Student: The target is Biogenesis of lysosome-related organelles complex 1 subunit 5, from Flavobacteriaceae.

Its sequence is: MEEVATNHIGLEAFHRESRKWISQLDFTADEITFFNHLLHSYVFEPDTPGLFQTLQKHQREIDLTRTKCVEMKRALLEHENQLSGLMEISSKTLDKAYQQHHLQFKEQMEECMRSFQKLKAEIFAYGQQILKKRHRRG

The starting minibinder is: MTEEEKKVVSKFIEKIIKQMKLYEEEFKEALENGESEETLNAIRSEYQQLTKLLKETVQYVKANQ

Backbone model:
Amino acid sequence: MEEVATNHIGLEAFHRESRKWISQLDFTADEITFFNHLLHSYVFEPDTPGLFQTLQKHQREIDLTRTKCVEMKRALLEHENQLSGLMEISSKTLDKAYQQHHLQFKEQMEECMRSFQKLKAEIFAYGQQILKKRHRRG
Amino acid sequence: MTEEEKKVVSKFIEKIIKQMKLYEEEFKEALENGESEETLNAIRSEYQQLTKLLKETVQYVKANQ
């Protein structure tokens, strides 16, 4: 009795949080598009083997992030489809199993966003190194 | 910069600004709903990350004109 009423309130909160994560992943995809273009631009061309290795590392990291974000968005959309069906029937089957999956998405989102923030900072730092070398030589 | 590079950067800046506006609305709603200081600080942190991203993107453009 009380568990069913609590599950309905919890379902709406899960829905809002999942929609927020999907929005964040969509923006991350836009960021990935920009950074991928930046990493292949003439401005970011390396002039030492060490900078070349760093550039290639960042290009691979951007590709891996893209793949992870696509996979996470697919899984979240399926998670939302399951929630919509459960909300319609008001079932107690939205107990521990669904809540556990939702918590796993929360952890995955936090780790993905944290890792991506570090990668973005590193890419801008690489760009600053390239710019400093051009000013020194020129 | 090439015309294609200018279009990519301009579009990205528009997307950053759009995302900043979404966090502004989330912050206003959280205030109206009386949500916790922890929640408000989390939204503020997301917004601050976007202001940093915007600043670095603009600086990249200026450095490559």

Tutor: Every structure and outcome here is a model's prediction, and none has been checked by experiment.

Student: What do Q19R and Q49H do in the first round?

Tutor: Their predicted effect is positive, and this variant becomes the current lead. Binder Arg19 keeps the glutamine's contact with target Phe27 and adds a hydrogen bond to target Ser23, plausibly through its longer reach. Binder His49 only grazes target Gln117, losing a hydrogen bond. The binder also gives up Tyr23's hydrogen bond to target Gln24 and Glu26's salt bridge to target Lys20. Neither mutation can be credited alone.

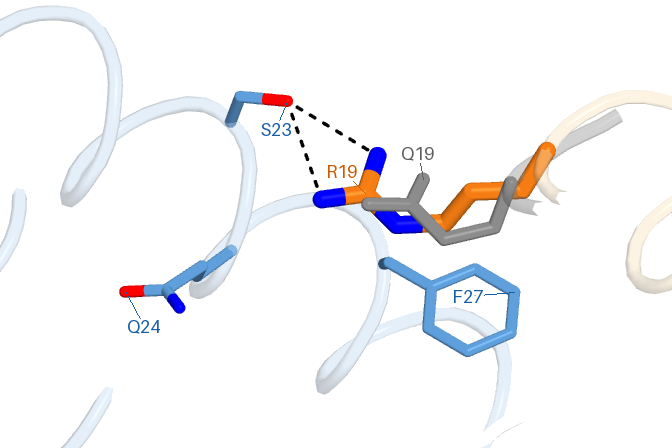
Q19R is shown near target Ser23, Gln24 and Phe27, with the old side chain gray, the new one orange and target residues blue. Here and below, any dashes link polar atoms that lie close in one sampled model; some don't hold up in repeat predictions, and the text doesn't count them.

Student: What about F12D with I16L?

Tutor: That pair scores far below the current lead. Binder Phe12 lies against target Asp30, Glu31 and Phe34, while binder Ile16 brushes target Phe27. Neither replacement holds a steady contact, and the binder sits differently. An aspartate is probably unwelcome beside two target acids.

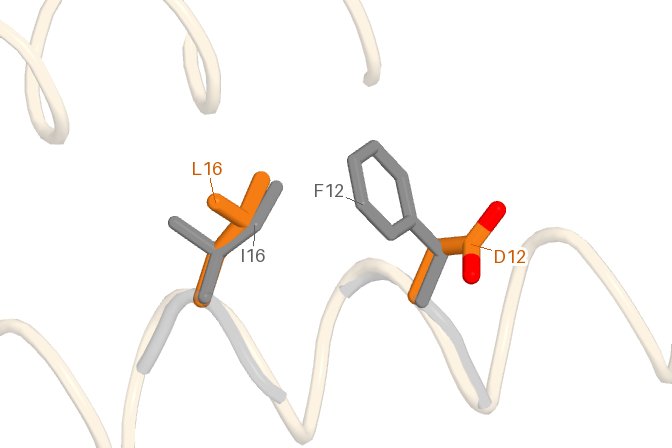
F12D and I16L are shown with the old binder laid onto the new pose.

Student: And E46S with N64Y?

Tutor: They are predicted to be harmless, but bring no gain and are not kept. Binder Ser46 loses a faint contact with target Gln24. Binder Tyr64 retains the asparagine's contact with target Val43, and its larger ring also reaches target Leu131.

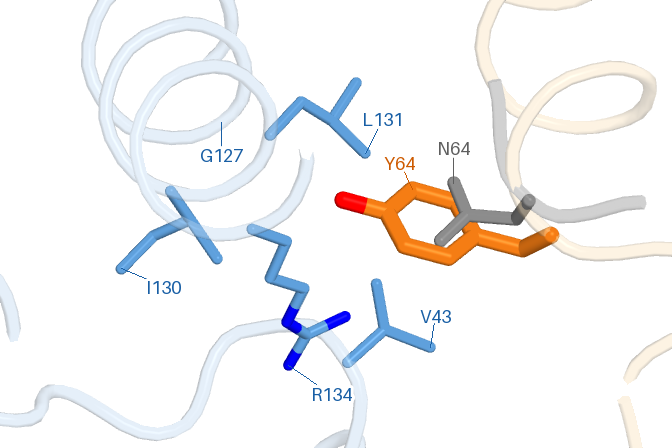
N64Y is shown with nearby target residues, including Val43 and Leu131.

Student: How does A63I fare?

Tutor: It scores about level with the current lead, so alanine stays. The larger isoleucine rests against target Leu131, which alanine hardly reaches, but extra hydrophobic contact here apparently adds little.

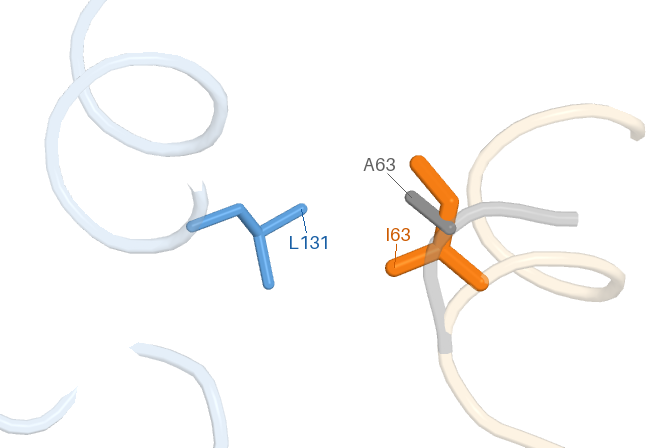
A63I is shown beside target Leu131.

Student: What happens with F12L and R19E?

Tutor: The predicted effect is strongly negative. The binder cannot be placed reliably, so its new contacts are unknown. The mutations remove the ring facing target Asp30, Glu31 and Phe34, and reverse the charge of the residue that bonds to target Ser23. Either could contribute.

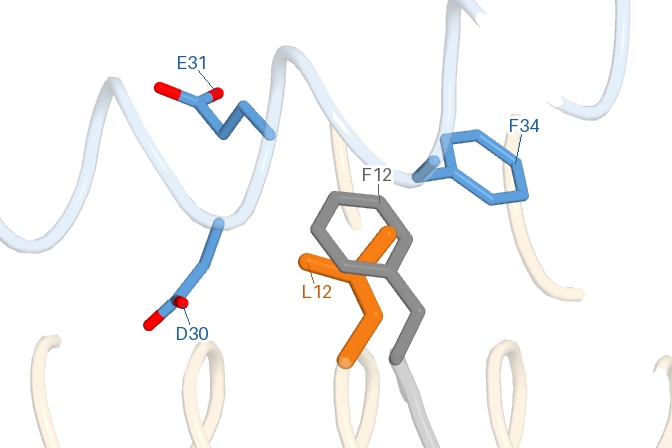
F12L is shown with target Asp30, Glu31 and Phe34.

Student: What about V8E with L53Y?

Tutor: This is computed to be very unfavorable. Binder Glu8 touches target His37 as valine does. Binder Tyr53 keeps leucine's contacts with target Phe27, Glu31 and Phe124 and adds a hydrogen bond to that glutamate, while binder Glu56 loses target Phe124. These contacts do not readily explain so large a drop.

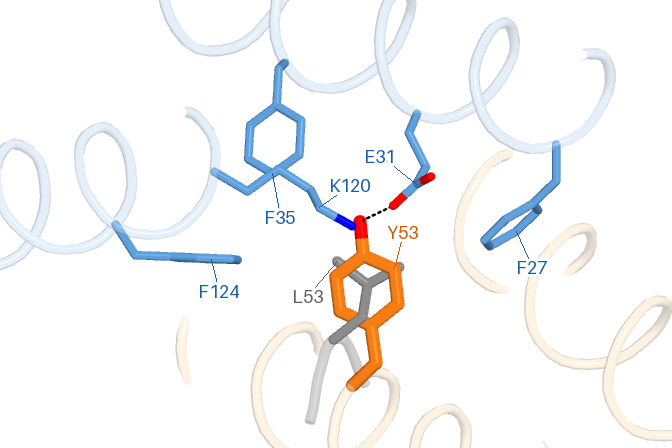
L53Y is shown among target Phe27, Glu31, Phe35, Lys120 and Phe124.

Student: And L53Q by itself?

Tutor: It scores far below the current lead. Binder Gln53 forms a hydrogen bond to target Glu31 but loses leucine's packing against that residue and target Phe27 and Phe124. One polar bond seems a poor trade for a nonpolar side chain nestled among aromatic rings.

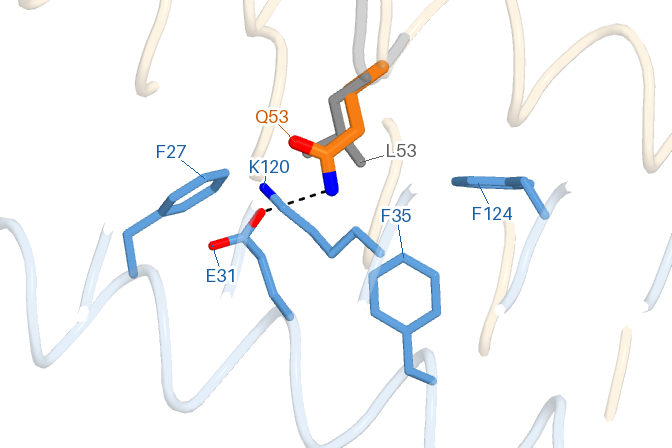
L53Q is shown with target Phe27, Glu31, Phe35, Lys120 and Phe124.

Student: What comes of I16Y with Y60F?

Tutor: The pair is predicted to be very harmful. Binder Tyr16 meets target Phe27 more fully than isoleucine does. Binder Phe60, lacking tyrosine's hydroxyl, keeps target Phe44 but trades target Leu38 for target Val43, Gly127 and Leu131. Meanwhile, binder Leu53 leaves target Phe27 and Glu31 for target Lys120, a disturbance that may outweigh the added contacts.

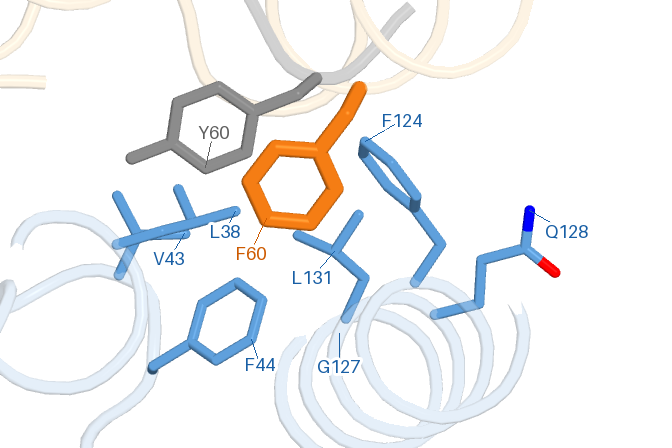
Y60F is shown with target residues including Leu38, Val43, Phe44 and Leu131.

Student: What does F12L do alone?

Tutor: Its predicted effect is negative, though less so than together with R19E. Binder Leu12 still meets target Glu31 and Phe34 but loses target Asp30. New contacts from binder Glu4 to target His37 and binder Val8 to target Phe34 do not compensate. A broad ring probably covers this patch better.

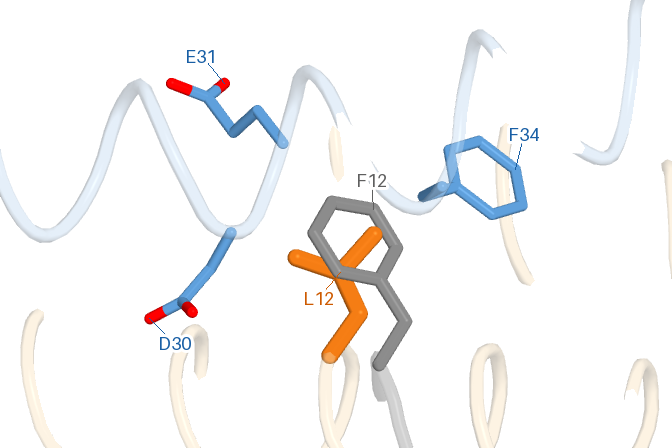
F12L is shown beside target Asp30, Glu31 and Phe34.

Student: How about K15P and L50N?

Tutor: They are computed to be highly unfavorable, and no dependable arrangement of the complex emerges. In the current lead, binder Lys15 makes a salt bridge to target Asp30, and binder Leu50 leans on target Phe27. Proline removes the charge and tends to disrupt a helix, while asparagine puts a polar group at a hydrophobic contact. Their effects cannot be separated here.

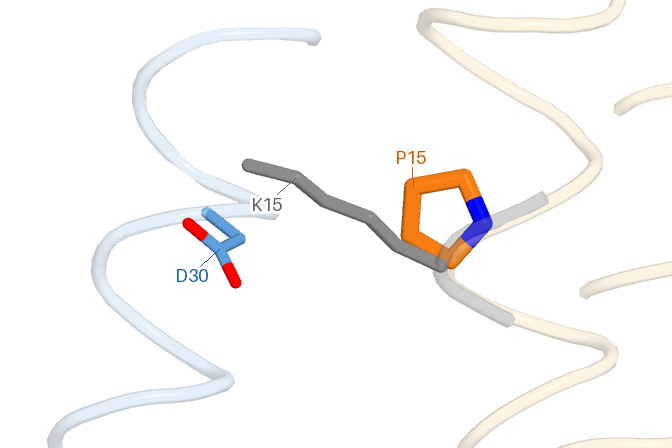
K15P is shown near target Asp30, with the variant laid onto the earlier design's pose.

Student: What is the outcome for L53N?

Tutor: It scores far below the current lead. Like glutamine, binder Asn53 bonds to target Glu31 and gives up the packing against target Phe27 and Phe124. Two amides of different lengths behave alike, which suggests that this site needs nonpolar surface.

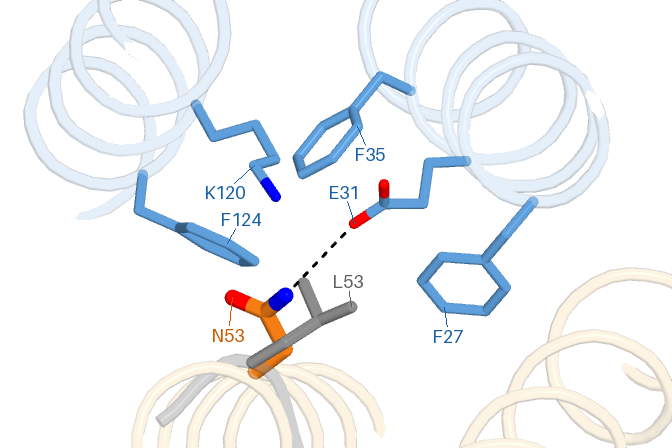
L53N is shown among target Phe27, Glu31, Phe35, Lys120 and Phe124.

Student: And V8H with I16Q?

Tutor: The predicted effect is strongly negative. Binder His8 keeps valine's contact with target His37 and adds a hydrogen bond to it, while binder Gln16 skims target Phe27 much as isoleucine does. Those local changes explain little, but binder Leu53 loses target Phe27, which may matter more.

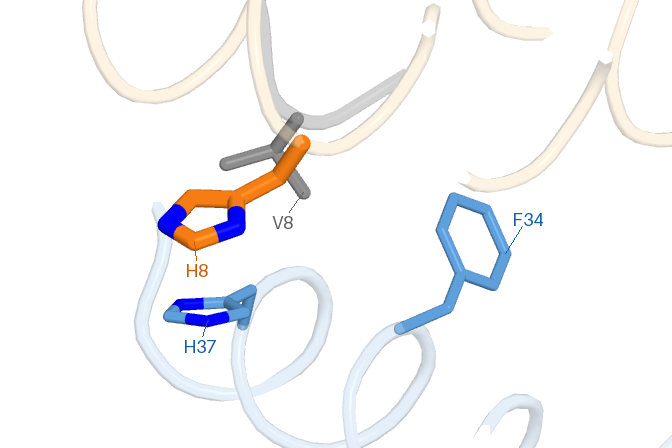
V8H is shown with target Phe34 and His37.

Student: What about F12Y with Y60T?

Tutor: Together they are computed to be neutral, and the current lead stays. Binder Tyr12 preserves the ring's contacts with target Asp30, Glu31 and Phe34 and bonds to that glutamate, which binder Leu53 no longer touches. Binder Thr60, though smaller than tyrosine, keeps target Leu38 and Phe44 and adds target Phe124. Both may be tolerated, or one may offset the other.

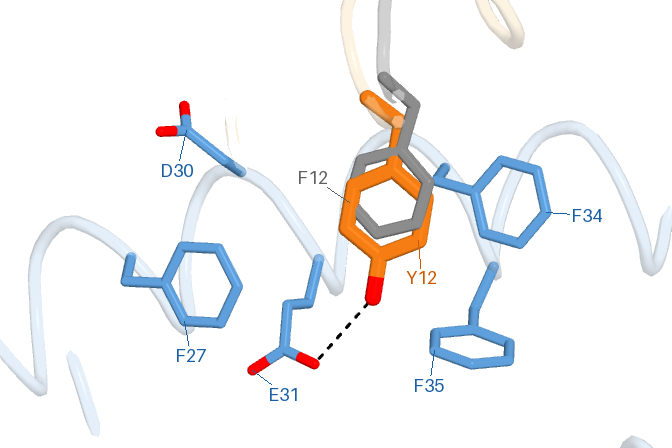
F12Y is shown with target Phe27, Asp30, Glu31, Phe34 and Phe35.

Student: How do L50I and L53M fare?

Tutor: They are predicted to be very harmful. Binder Ile50 still meets target Phe27. Binder Met53 keeps target Phe124 but exchanges target Phe27 and Glu31 for target Phe34, Phe35 and Lys120. Both replacements are hydrophobic, so shape seems to matter at one or both positions.

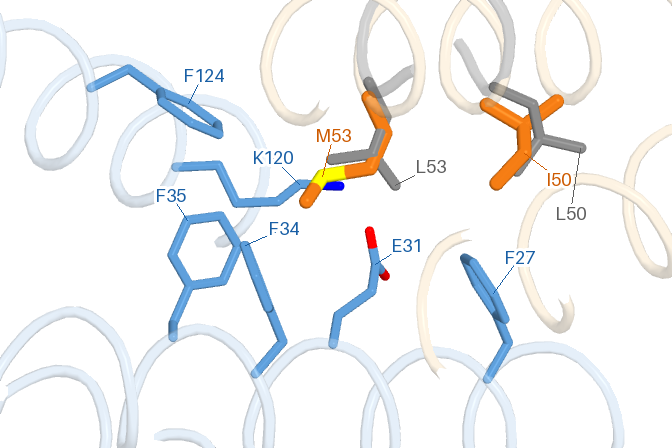
L53M and L50I are shown with target Phe27, Glu31, Phe34, Phe35, Lys120 and Phe124.

Student: What does L53F do?

Tutor: It is computed to be very unfavorable. Leucine fits against target Phe27, Glu31 and Phe124, whereas with phenylalanine the binder has no trustworthy placement. There are no new contacts to inspect, but a rigid ring may be too bulky for this space.

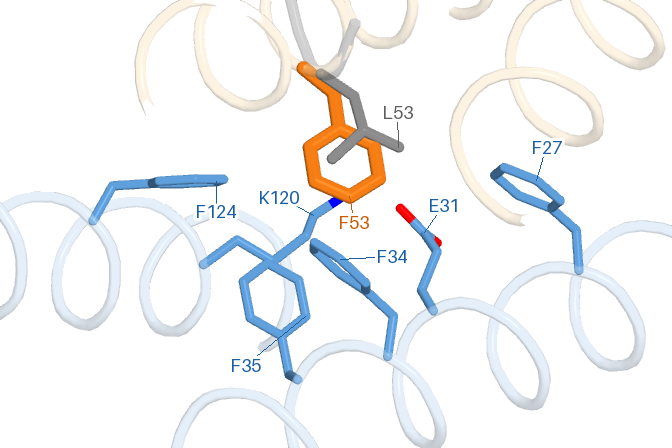
L53F is shown with target residues including Phe27, Glu31 and Phe124.

Student: And L50Q with Y60H?

Tutor: This variant scores far below the current lead, and its position on the target is uncertain. Binder Leu50 normally contacts target Phe27, and binder Tyr60 contacts target Leu38 and Phe44. More polar side chains plausibly suit these hydrophobic patches poorly, though either mutation could dominate.

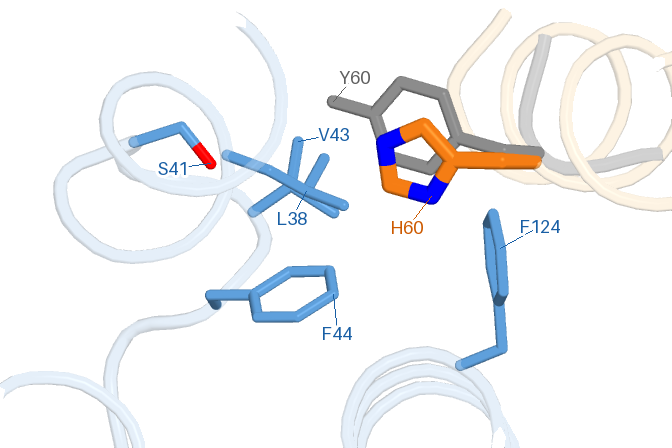
Y60H is shown near target Leu38, Val43 and Phe44, with the variant laid onto the earlier design's pose.

Student: What happens with I16W?

Tutor: Its predicted effect is strongly negative. Where isoleucine only brushes target Phe27, binder Trp16 presses against target Phe27 and Phe34 and bonds to target Glu31. However, the binder shifts: its Leu53 loses target Phe27 and Glu31, and its Tyr60 loses target Leu38. The large ring seems to gain its contacts at the second helix's expense.

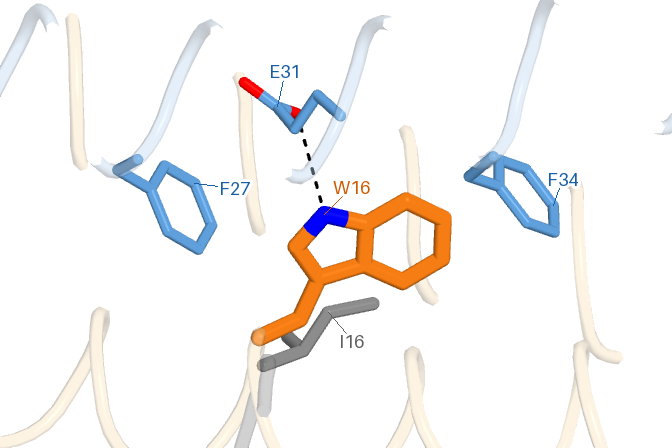
I16W is shown with target Phe27, Glu31 and Phe34.

Student: What about E56D?

Tutor: It is predicted to be helpful, and the variant becomes the current lead. Binder Asp56 keeps the charge and the contact with target Phe124 using a side chain one carbon shorter, and binder His49 now settles against target Gln117. The shorter acid may let the second helix sit better, but the contacts give no clear cause.

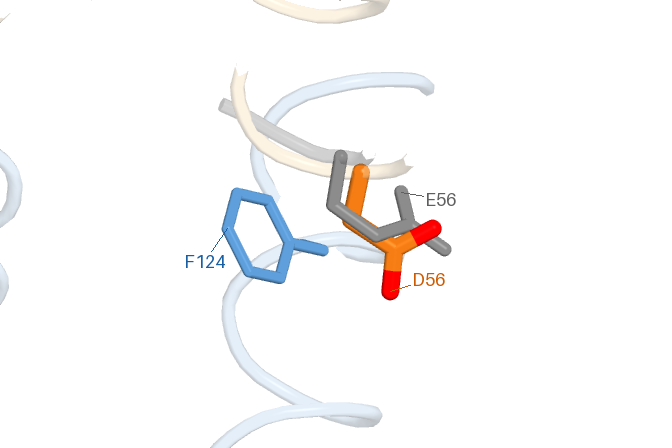
E56D is shown beside target Phe124.

Student: Which design is best overall?

Tutor: The one carrying Q19R, Q49H and E56D, which scores far above the start and has a confidently predicted interface.

Its sequence is: MTEEEKKVVSKFIEKIIKRMKLYEEEFKEALENGESEETLNAIRSEYQHLTKLLKDTVQYVKANQ

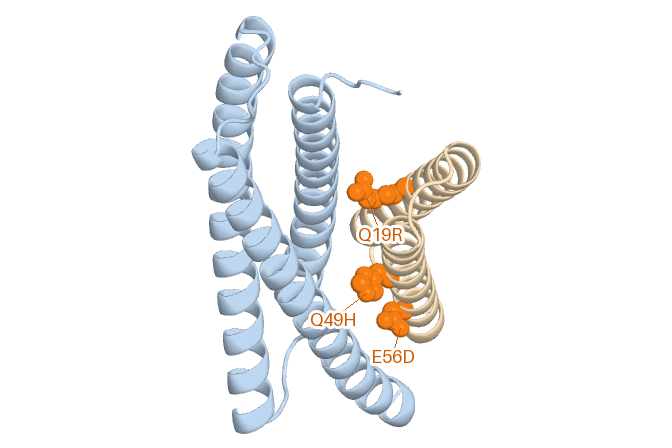
The final complex is shown with the target pale blue, the binder pale orange and the side chains from Q19R, Q49H and E56D as orange spheres.

Student: So what does this target want from a binder?

Tutor: The predictions favor closely fitted hydrophobic side chains along its aromatic surface. The clearest case is binder Leu53, against target Phe27, Glu31, Phe35 and Phe124: every variant replacing it scores far lower. Binder position 12 appears to prefer an aromatic ring against target Glu31 and Phe34. Binder Leu50 on target Phe27 and binder Tyr60 on target Leu38, Phe44 and Leu131 extend the packing, although neither is changed alone, and Y60T is tolerated alongside F12Y.

Around that core, the favored binder has Lys15 pairing with target Asp30, Arg19 bonding to target Ser23, His49 against target Gln117 and the short Asp56 beside target Phe124. Of those, only the aspartate's benefit is isolated. Larger side chains at binder positions 63 and 64 bring no evident gain.

The predictions argue against polar amides or a bulky ring at binder position 53 and against tryptophan at 16. From paired mutations, they also cast doubt on an acid at 12 and proline at 15. Above all, they favor preserving the core's fit over adding a hydrogen bond or contact that disturbs it.